# Editing a helical minibinder against a DUF4404 family protein

The starting design was a 94-residue minibinder that laid its first two helices against a largely helical face of a DUF4404 family protein from Candidatus Methylospira mobilis. All structures and binding outcomes described here were predicted by computation, and none was measured.

Target sequence: MMEKIMSKSEISRALDALRQEIDQIENSAHDDKQRLLALLDTIEDSQEERTEAEAPHALLSEVSEALTEFEVKHPSITGILNDILVILGNSGI

Starting binder: SIENLILLLEIVAKRIRFYIKLGLFKINPNGIKVVKFGVMLLIKAFKYIKSGEATKELREAFIEVFDLIKETAKENPKIKKEYEKLVKELEKIA

Co-folded model of the target and the binder:
Amino acid sequence: MMEKIMSKSEISRALDALRQEIDQIENSAHDDKQRLLALLDTIEDSQEERTEAEAPHALLSEVSEALTEFEVKHPSITGILNDILVILGNSGI
Amino acid sequence: SIENLILLLEIVAKRIRFYIKLGLFKINPNGIKVVKFGVMLLIKAFKYIKSGEATKELREAFIEVFDLIKETAKENPKIKKEYEKLVKELEKIA
């Protein structure tokens, strides 16, 4: 039986890990870094406002688009983004 | 919601097709995470199918992801293990 794990501490740890990985992106990939920082900010803002509600479809789609965009060039980051998608998705199912 | 489940299944299908197209399952460890998420979604979707609450769209999304995982399992032992777990879980629900 799959557990619904909707803990604030779990999403917070994933977001901390994501920030640490984004901070390690080299200046030569500045555009990627800035896009990922913006996505991180969007996810964090949604968590402050919607702790008990399911994630909006727009947010889930935005995370999915980032997974596709960065899967090849930033696989460590997309591994963490996948974990975040699972956490956010479980809140709505 | 059923709508969220459909959206997530469609996301997983797109990611699995992307991984197949680029041969990523052999070289990217994230592929197993994609499949594990798909398995979880399929189990939840099957509960709606069994209860008679599933829409046509949910059944179609279920079938697509199920078939993609089954296809991928033929050539990937780790995914085959996940596929076998899926089948066992579905049998428990049926």

On binder helix 1, Leu7, Leu8 and Ile11 gathered around target Leu60, while Arg15, Phe18 and Tyr19 converged on target Glu71. On helix 2, Asn30 also reached that glutamate, Lys33 paired with target Asp83, and Phe37 covered target Leu85 and Val86. Below, residues belong to the binder unless assigned to the target.

## Round 1: Leu8Val and Lys33Glu

Leu8 sat against target Leu60, Gly89 and Ile93, and Lys33 bonded to target Asp83 and the Gly79 backbone. With valine and glutamate in their places, the design ranked worse. Both new residues only grazed the target. Valine probably lacked reach, while glutamate put a negative charge near an aspartate.

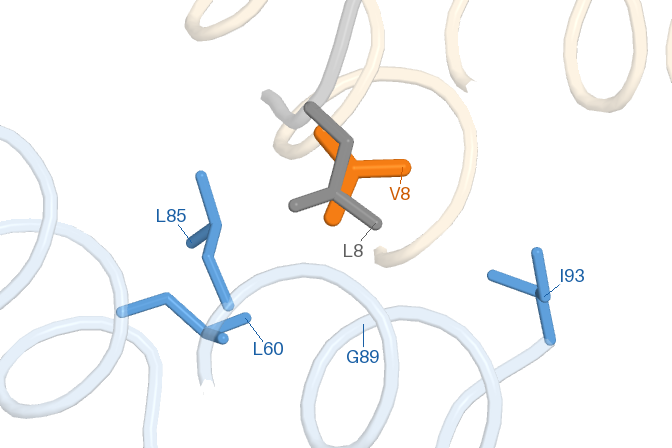
Leu8Val, with the old side chain gray, the new one orange, and target Leu60, Leu85, Gly89 and Ile93 blue. Dashes in these pictures mark polar contacts in a single prediction; the text counts only contacts that most of the models share.

## Round 2: Leu8Val, Lys14Met and Arg15Ala

Leu8Val was combined with edits at Lys14, which had no steady partner, and Arg15, which met target Leu67, Glu71 and Asn82. The variant came out far behind in the prediction. It could not be placed reliably on the target. Losing arginine's salt bridge to target Glu71 may have contributed.

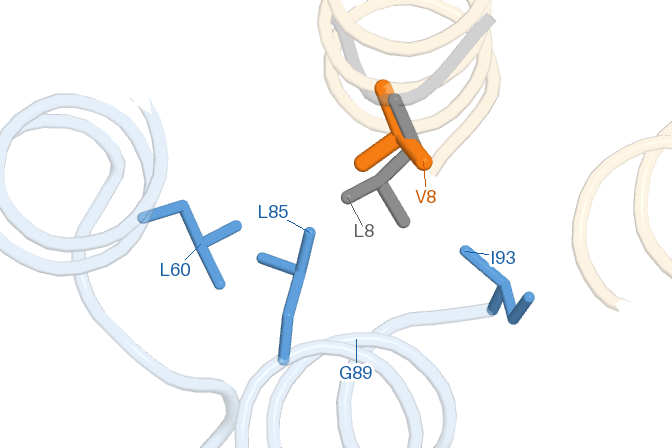
Leu8Val laid onto the earlier pose, with target Leu60, Gly89 and Ile93.

## Round 3: Ser1Tyr, Leu7Asn and Asn30Arg

Ser1 shared a backbone hydrogen bond with target Gly92, Leu7 leaned on target His57 and Leu60, and Asn30 bonded to target Glu71, Thr78 and the Pro75 backbone. Replacing them was predicted to destabilize the complex greatly. No dependable pose emerged, leaving the cause uncertain, though arginine seems too long for asparagine's close-range bonds.

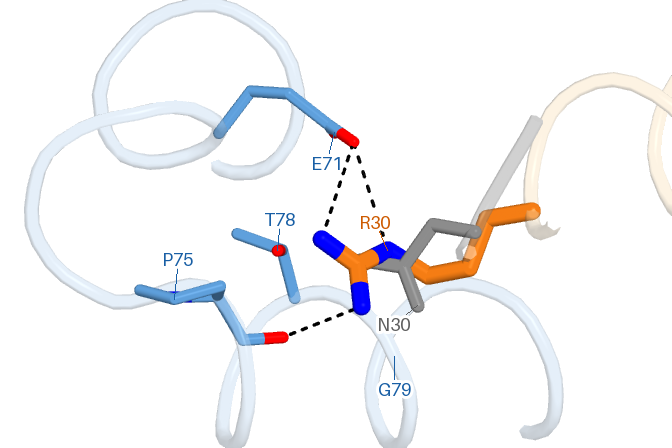
Asn30Arg with target Glu71, Pro75, Thr78 and Gly79.

## Round 4: Leu8Val and Arg15Pro

Leu8, beside target Leu60, was again shortened, and proline replaced Arg15, the partner of target Glu71. This pair ranked far worse. Val8 retained only target Ile93, and Pro15 merely brushed target Ser64 and Thr68. Proline cannot form a salt bridge and, lacking a backbone amide hydrogen, probably also disturbed helix 1.

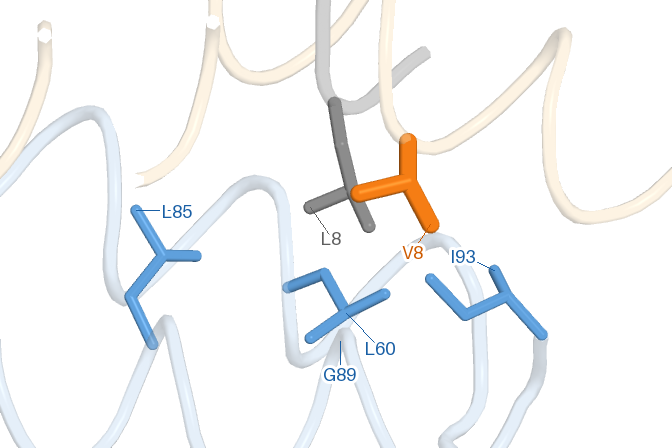
Leu8Val with target Leu60, Leu85, Gly89 and Ile93.

## Round 5: Asn4Gln and Leu8Thr

Asn4 touched target Glu54 and hydrogen-bonded to target His57, a helical turn from the nonpolar contacts of Leu8. The edited design came out behind in the prediction. Gln4 reached target Ile93 and the Ser91 backbone, but Thr8 hardly met target Leu60 and Gly89. The lost packing may have outweighed glutamine's added reach.

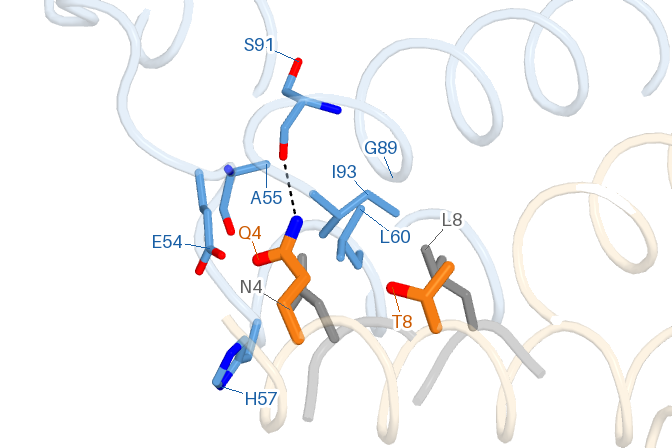
Asn4Gln and Leu8Thr with target Glu54, His57, Leu60, Ser91 and Ile93.

## Round 6: Ser1Pro, Leu7Gln and Phe37Arg

Ser1 bonded to target Gly92, while Leu7 and Phe37 covered the patches around target Leu60 and Val86. The edits were predicted to impair binding severely. The variant had no reliable placement, plausibly because polar or charged groups are costly to bury against nonpolar surfaces.

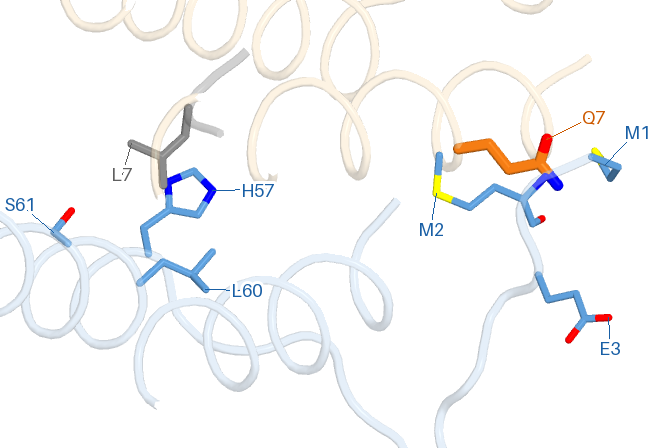
Leu7Gln laid onto the earlier pose, with target His57, Leu60 and Ser61.

## Round 7: Lys33His and Phe37Met

Both edits lay on helix 2, where Lys33 paired with target Asp83 and Phe37 rested on target Leu85 and Val86. Together they ranked far worse. Met37 kept the same partners, whereas His33 only skimmed target Asn82. The lost salt bridge is a likely cause, although methionine may also have filled the space less well than a ring.

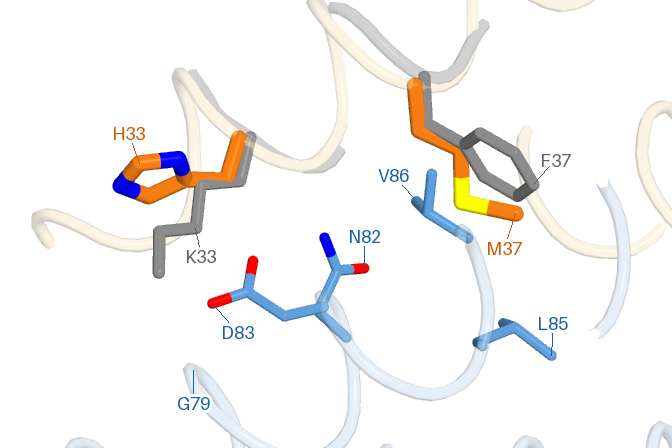
Phe37Met and Lys33His with target Asn82, Asp83, Leu85 and Val86.

## Round 8: Phe18Tyr and Asn30Lys

Phe18 lay across target Thr68 and Glu71, and Asn30 linked target Glu71, Pro75 and Thr78. The prediction put this variant far behind. Tyr18 kept only target Thr68, and Lys30 touched target Gly79 without any of asparagine's hydrogen bonds. A positive charge was apparently no substitute for a short, well-placed amide.

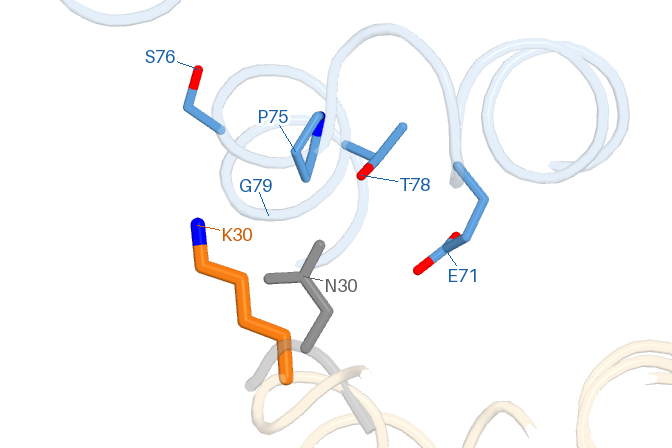
Asn30Lys with target Glu71, Pro75, Thr78 and Gly79.

## Round 9: Leu41Ile and Lys47Tyr

Farther along helix 2, Leu41 grazed target Ile93 and Lys47 had no lasting contact. The ranking was essentially unchanged, so the starting design remained the running best. Ile41 settled against target Ile93 and Lys33 against target Asn82, while Tyr47 stayed off the interface. These gains seem to have mattered little.

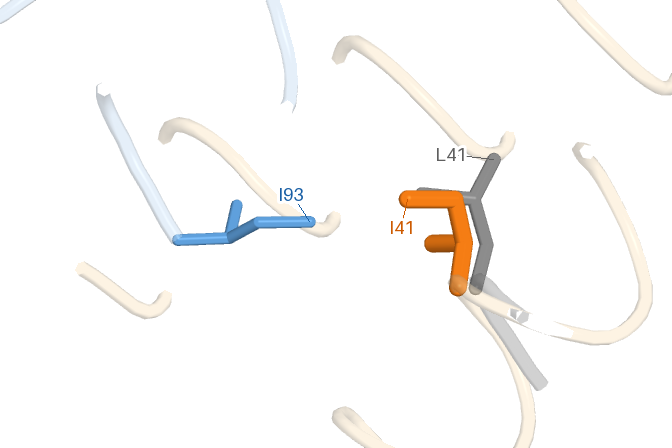
Leu41Ile with target Ile93.

## Round 10: Asn4Gln, Leu7Phe and Leu8Thr

The edits of round 5 returned, joined by a change at Leu7, which touched target His57 and Leu60. This combination was predicted to stabilize the complex and became the running best. Phe7 kept leucine's partners, Gln4 bonded to target His57 and the Ala55 backbone, and Thr8 met target Gly89.

Only Leu7Phe separated this variant from round 5, so it made the difference in this background. The broader ring probably fitted the patch more fully and helped seat its neighbors.

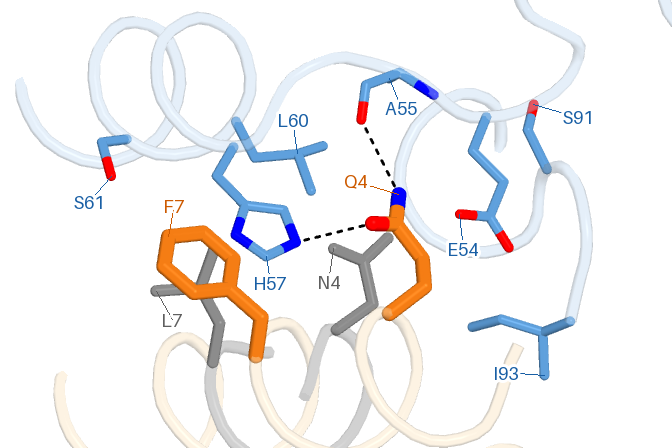
Asn4Gln and Leu7Phe with target Glu54, Ala55, His57, Leu60 and Ile93.

## Round 11: Asn28Ser and Ile79Val

Loop residue Asn28 hydrogen-bonded to the side chain and backbone of target Glu71, while Ile79 on helix 4 had no steady partner. The pair ranked better, and both edits were carried forward. Ser28 kept only the side-chain bond. Arg15 traded its salt bridge for a bond to the backbone of target Ser64, and Thr8 gained target Ile93. These mixed changes do not clearly explain the improvement.

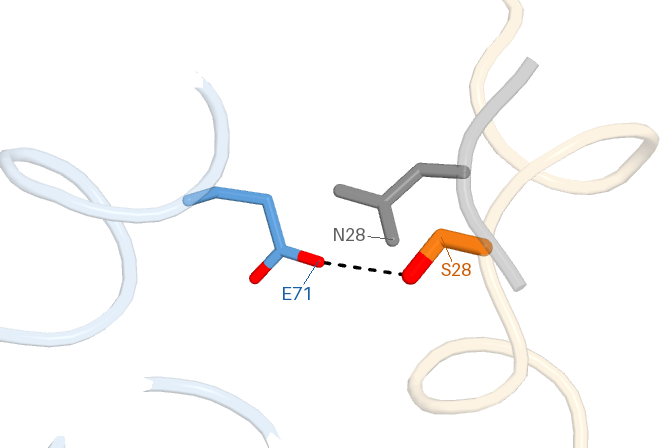
Asn28Ser with target Glu71.

## Round 12: Phe7Tyr, Phe18Asp and Tyr19Phe

Phe7 covered target His57 and Leu60, while Phe18 and Tyr19 both met target Glu71. Editing these rings left the design far behind the running best in the prediction. The binder shifted, and none of the new residues held a steady contact. Repulsion between Asp18 and target Glu71 may have contributed.

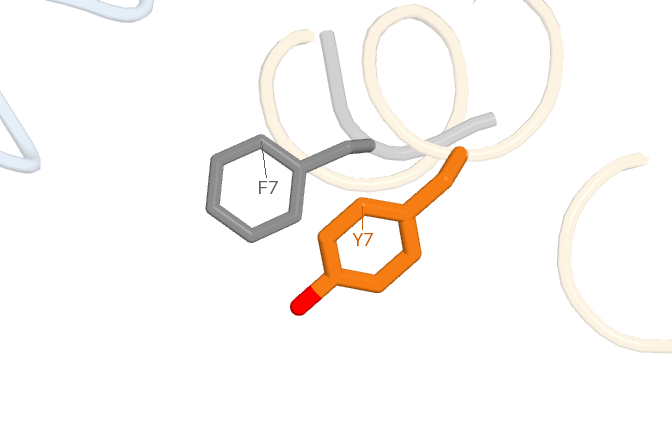
Phe7Tyr with the old binder laid onto the new pose, where no target residue is near enough to draw.

## Round 13: Thr8Trp, Lys33His and Met40Tyr

Thr8 fitted against target Gly89 and Ile93, Lys33 paired with target Asp83, and Met40 touched target Asn90. Their aromatic replacements were predicted to destabilize the complex greatly. No trustworthy pose was available, but crowding by tryptophan and loss of the salt bridge are both plausible causes.

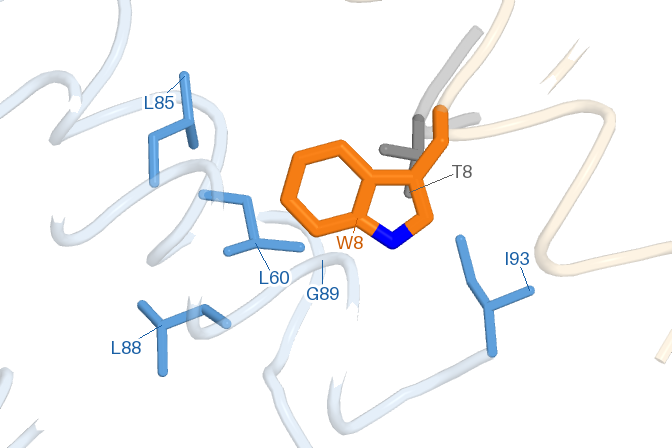
Thr8Trp with target Leu60, Leu85, Leu88, Gly89 and Ile93.

## Round 14: Phe7Asn, Phe18Gln and Phe37Met

These phenylalanines lay, respectively, on target His57 and Leu60, on target Thr68 and Glu71, and on target Val86, Gly89 and Asn90. Without them the design ranked far worse. Asn7 retained only target His57, Gln18 only target Thr68, and Met37 met target Leu85 and Val86. The smaller side chains probably buried less surface.

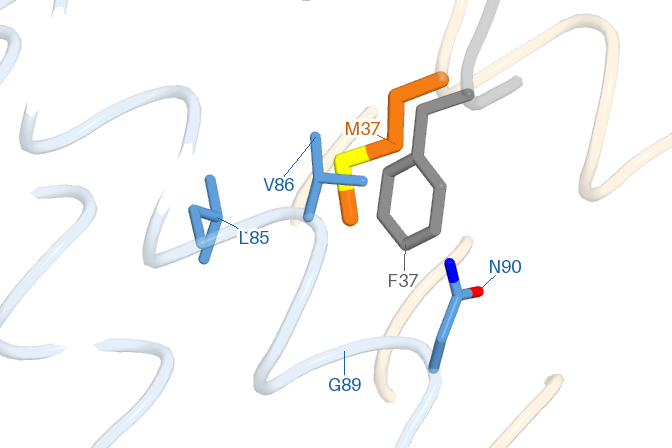
Phe37Met with target Leu85, Val86, Gly89 and Asn90.

## Round 15: Tyr19Asn and Val34Met

Tyr19 touched and hydrogen-bonded to target Glu71, and Val34 on helix 2 scarcely reached target Asn82. The edits were predicted to improve binding, giving a new running best. Asn19 made no steady contact, but Leu24 now lay against target Glu71, and Met34 reached target Leu85. Methionine's nonpolar reach is a plausible explanation, though neither edit was tested alone.

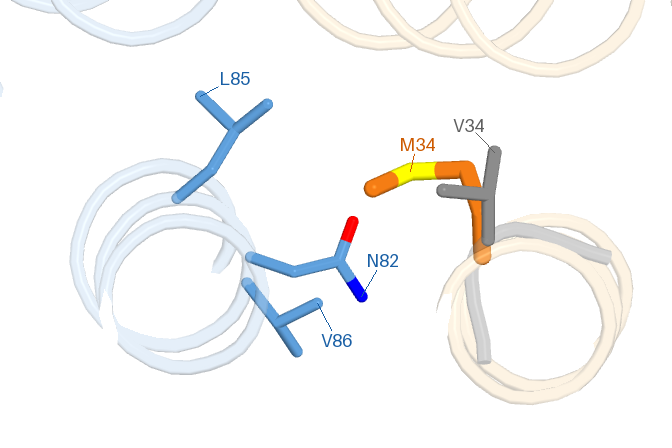
Val34Met with target Asn82, Leu85 and Val86.

## Round 16: Ser1Gln, Asn30Ser and Lys33Ser

By now Ser1 bonded to target Glu54, Asn30 to target Glu71, Thr78 and Asn82, and Lys33 to target Asp83. The variant came out behind in the prediction. Gln1 lay against target Ile93, both serines contacted only target Asn82, and Met34 lost target Leu85. Serine was probably too short to maintain the wider polar network.

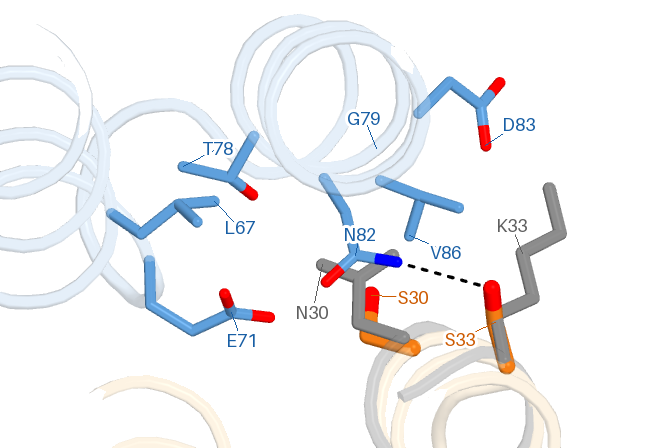
Asn30Ser and Lys33Ser with target Glu71, Thr78, Asn82 and Asp83.

## Round 17: Ile11Phe, Lys33Pro and Lys44Tyr

Ile11 touched target Ser64 and Leu85, Lys33 held its salt bridge, and Lys44 bonded to the backbone of target Ile93. A far worse ranking followed the edits. Phe11 added target Leu60, but Pro33 only brushed target Asp83 and Val86, and Tyr44 had no steady partner. Losing both lysines' bonds, perhaps with a proline kink in helix 2, likely outweighed any extra packing.

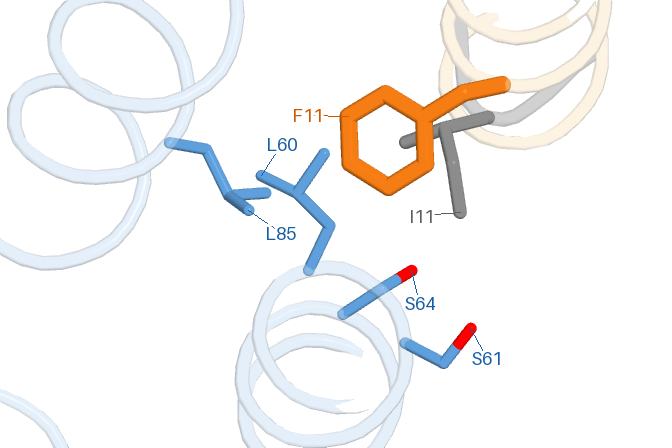
Ile11Phe with target Leu60, Ser61, Ser64 and Leu85.

## Round 18: Gln4His and Phe37Gly

Gln4 bonded to target Ala55 and His57, and Phe37 spanned target Val86, Gly89 and Asn90. These edits were predicted to impair binding severely. His4 kept much the same neighbors, though not the bond to target Ala55, while Gly37 made only glancing contact. Glycine is the likelier cause, since it leaves a gap and favors helices poorly.

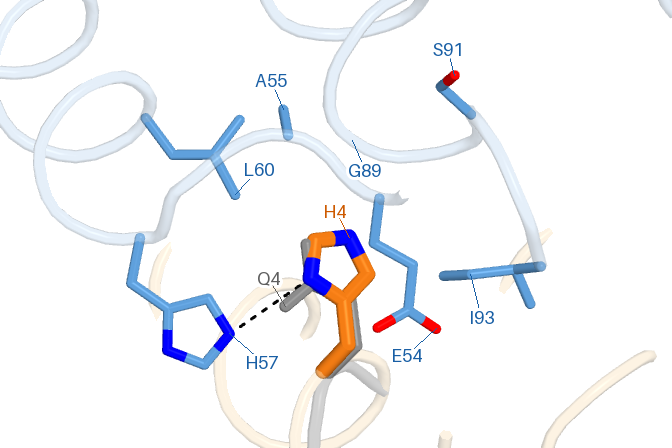
Gln4His with target Glu54, Ala55, His57 and Ile93.

## Round 19: Ser1Arg and Gln4Met

Ser1 and Gln4 tied the binder's amino terminus to target Glu54, Ala55 and His57 through hydrogen bonds. With arginine and methionine there, the design ranked worse. Arg1 found no steady partner, and Met4 lay among target Pro56, His57, Leu60 and Gly92. That packing apparently did not repay the lost hydrogen bonds.

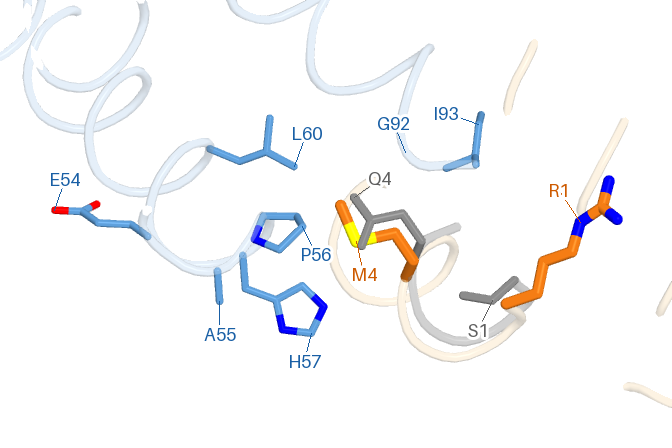
Gln4Met and Ser1Arg with target Glu54, Pro56, His57, Leu60 and Gly92.

## The design with Asn4Gln, Leu7Phe, Leu8Thr, Tyr19Asn, Asn28Ser, Val34Met and Ile79Val

The overall best was the design from round 15, which also carried the edits of rounds 10 and 11. It ranked far better than the start, and its interface was predicted with confidence.

Final binder: SIEQLIFTLEIVAKRIRFNIKLGLFKISPNGIKMVKFGVMLLIKAFKYIKSGEATKELREAFIEVFDLIKETAKENPKVKKEYEKLVKELEKIA

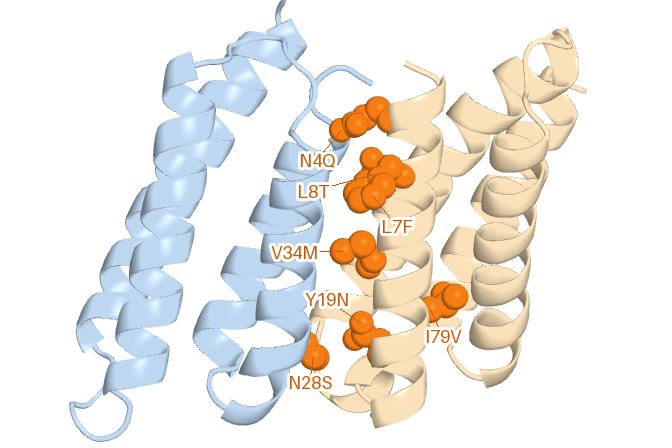
The final complex, with the target pale blue, the binder pale orange, and side chains that differ from the start as orange spheres.

## What this target wants from a binder

The predictions favor two helices presenting broad nonpolar side chains: Phe7 on target His57 and Leu60, Phe18 on target Thr68 and Glu71, and Phe37 on target Val86, Gly89 and Asn90, with Ile11 and Met34 reaching target Leu85. Only the benefit of Phe7 was isolated, so the other preferences are inferred from combined edits. At position 8, threonine served when Phe7 was present.

Around this core, the predictions favor polar side chains of suitable length. Ser1 and Gln4 bonded to the target stretch from Glu54 to His57, Arg15 to target Ser64 and Thr68, and Asn30 to target Glu71 and Thr78. Lys33 supplied a positive charge for target Asp83, and Lys44 held the target's terminal Ile93.

The predictions disfavored combinations that put small or polar residues in place of the interface phenylalanines, swapped Asn30 for a longer or shorter side chain, removed Arg15 or Lys33, or introduced proline or glycine into the contacting helices.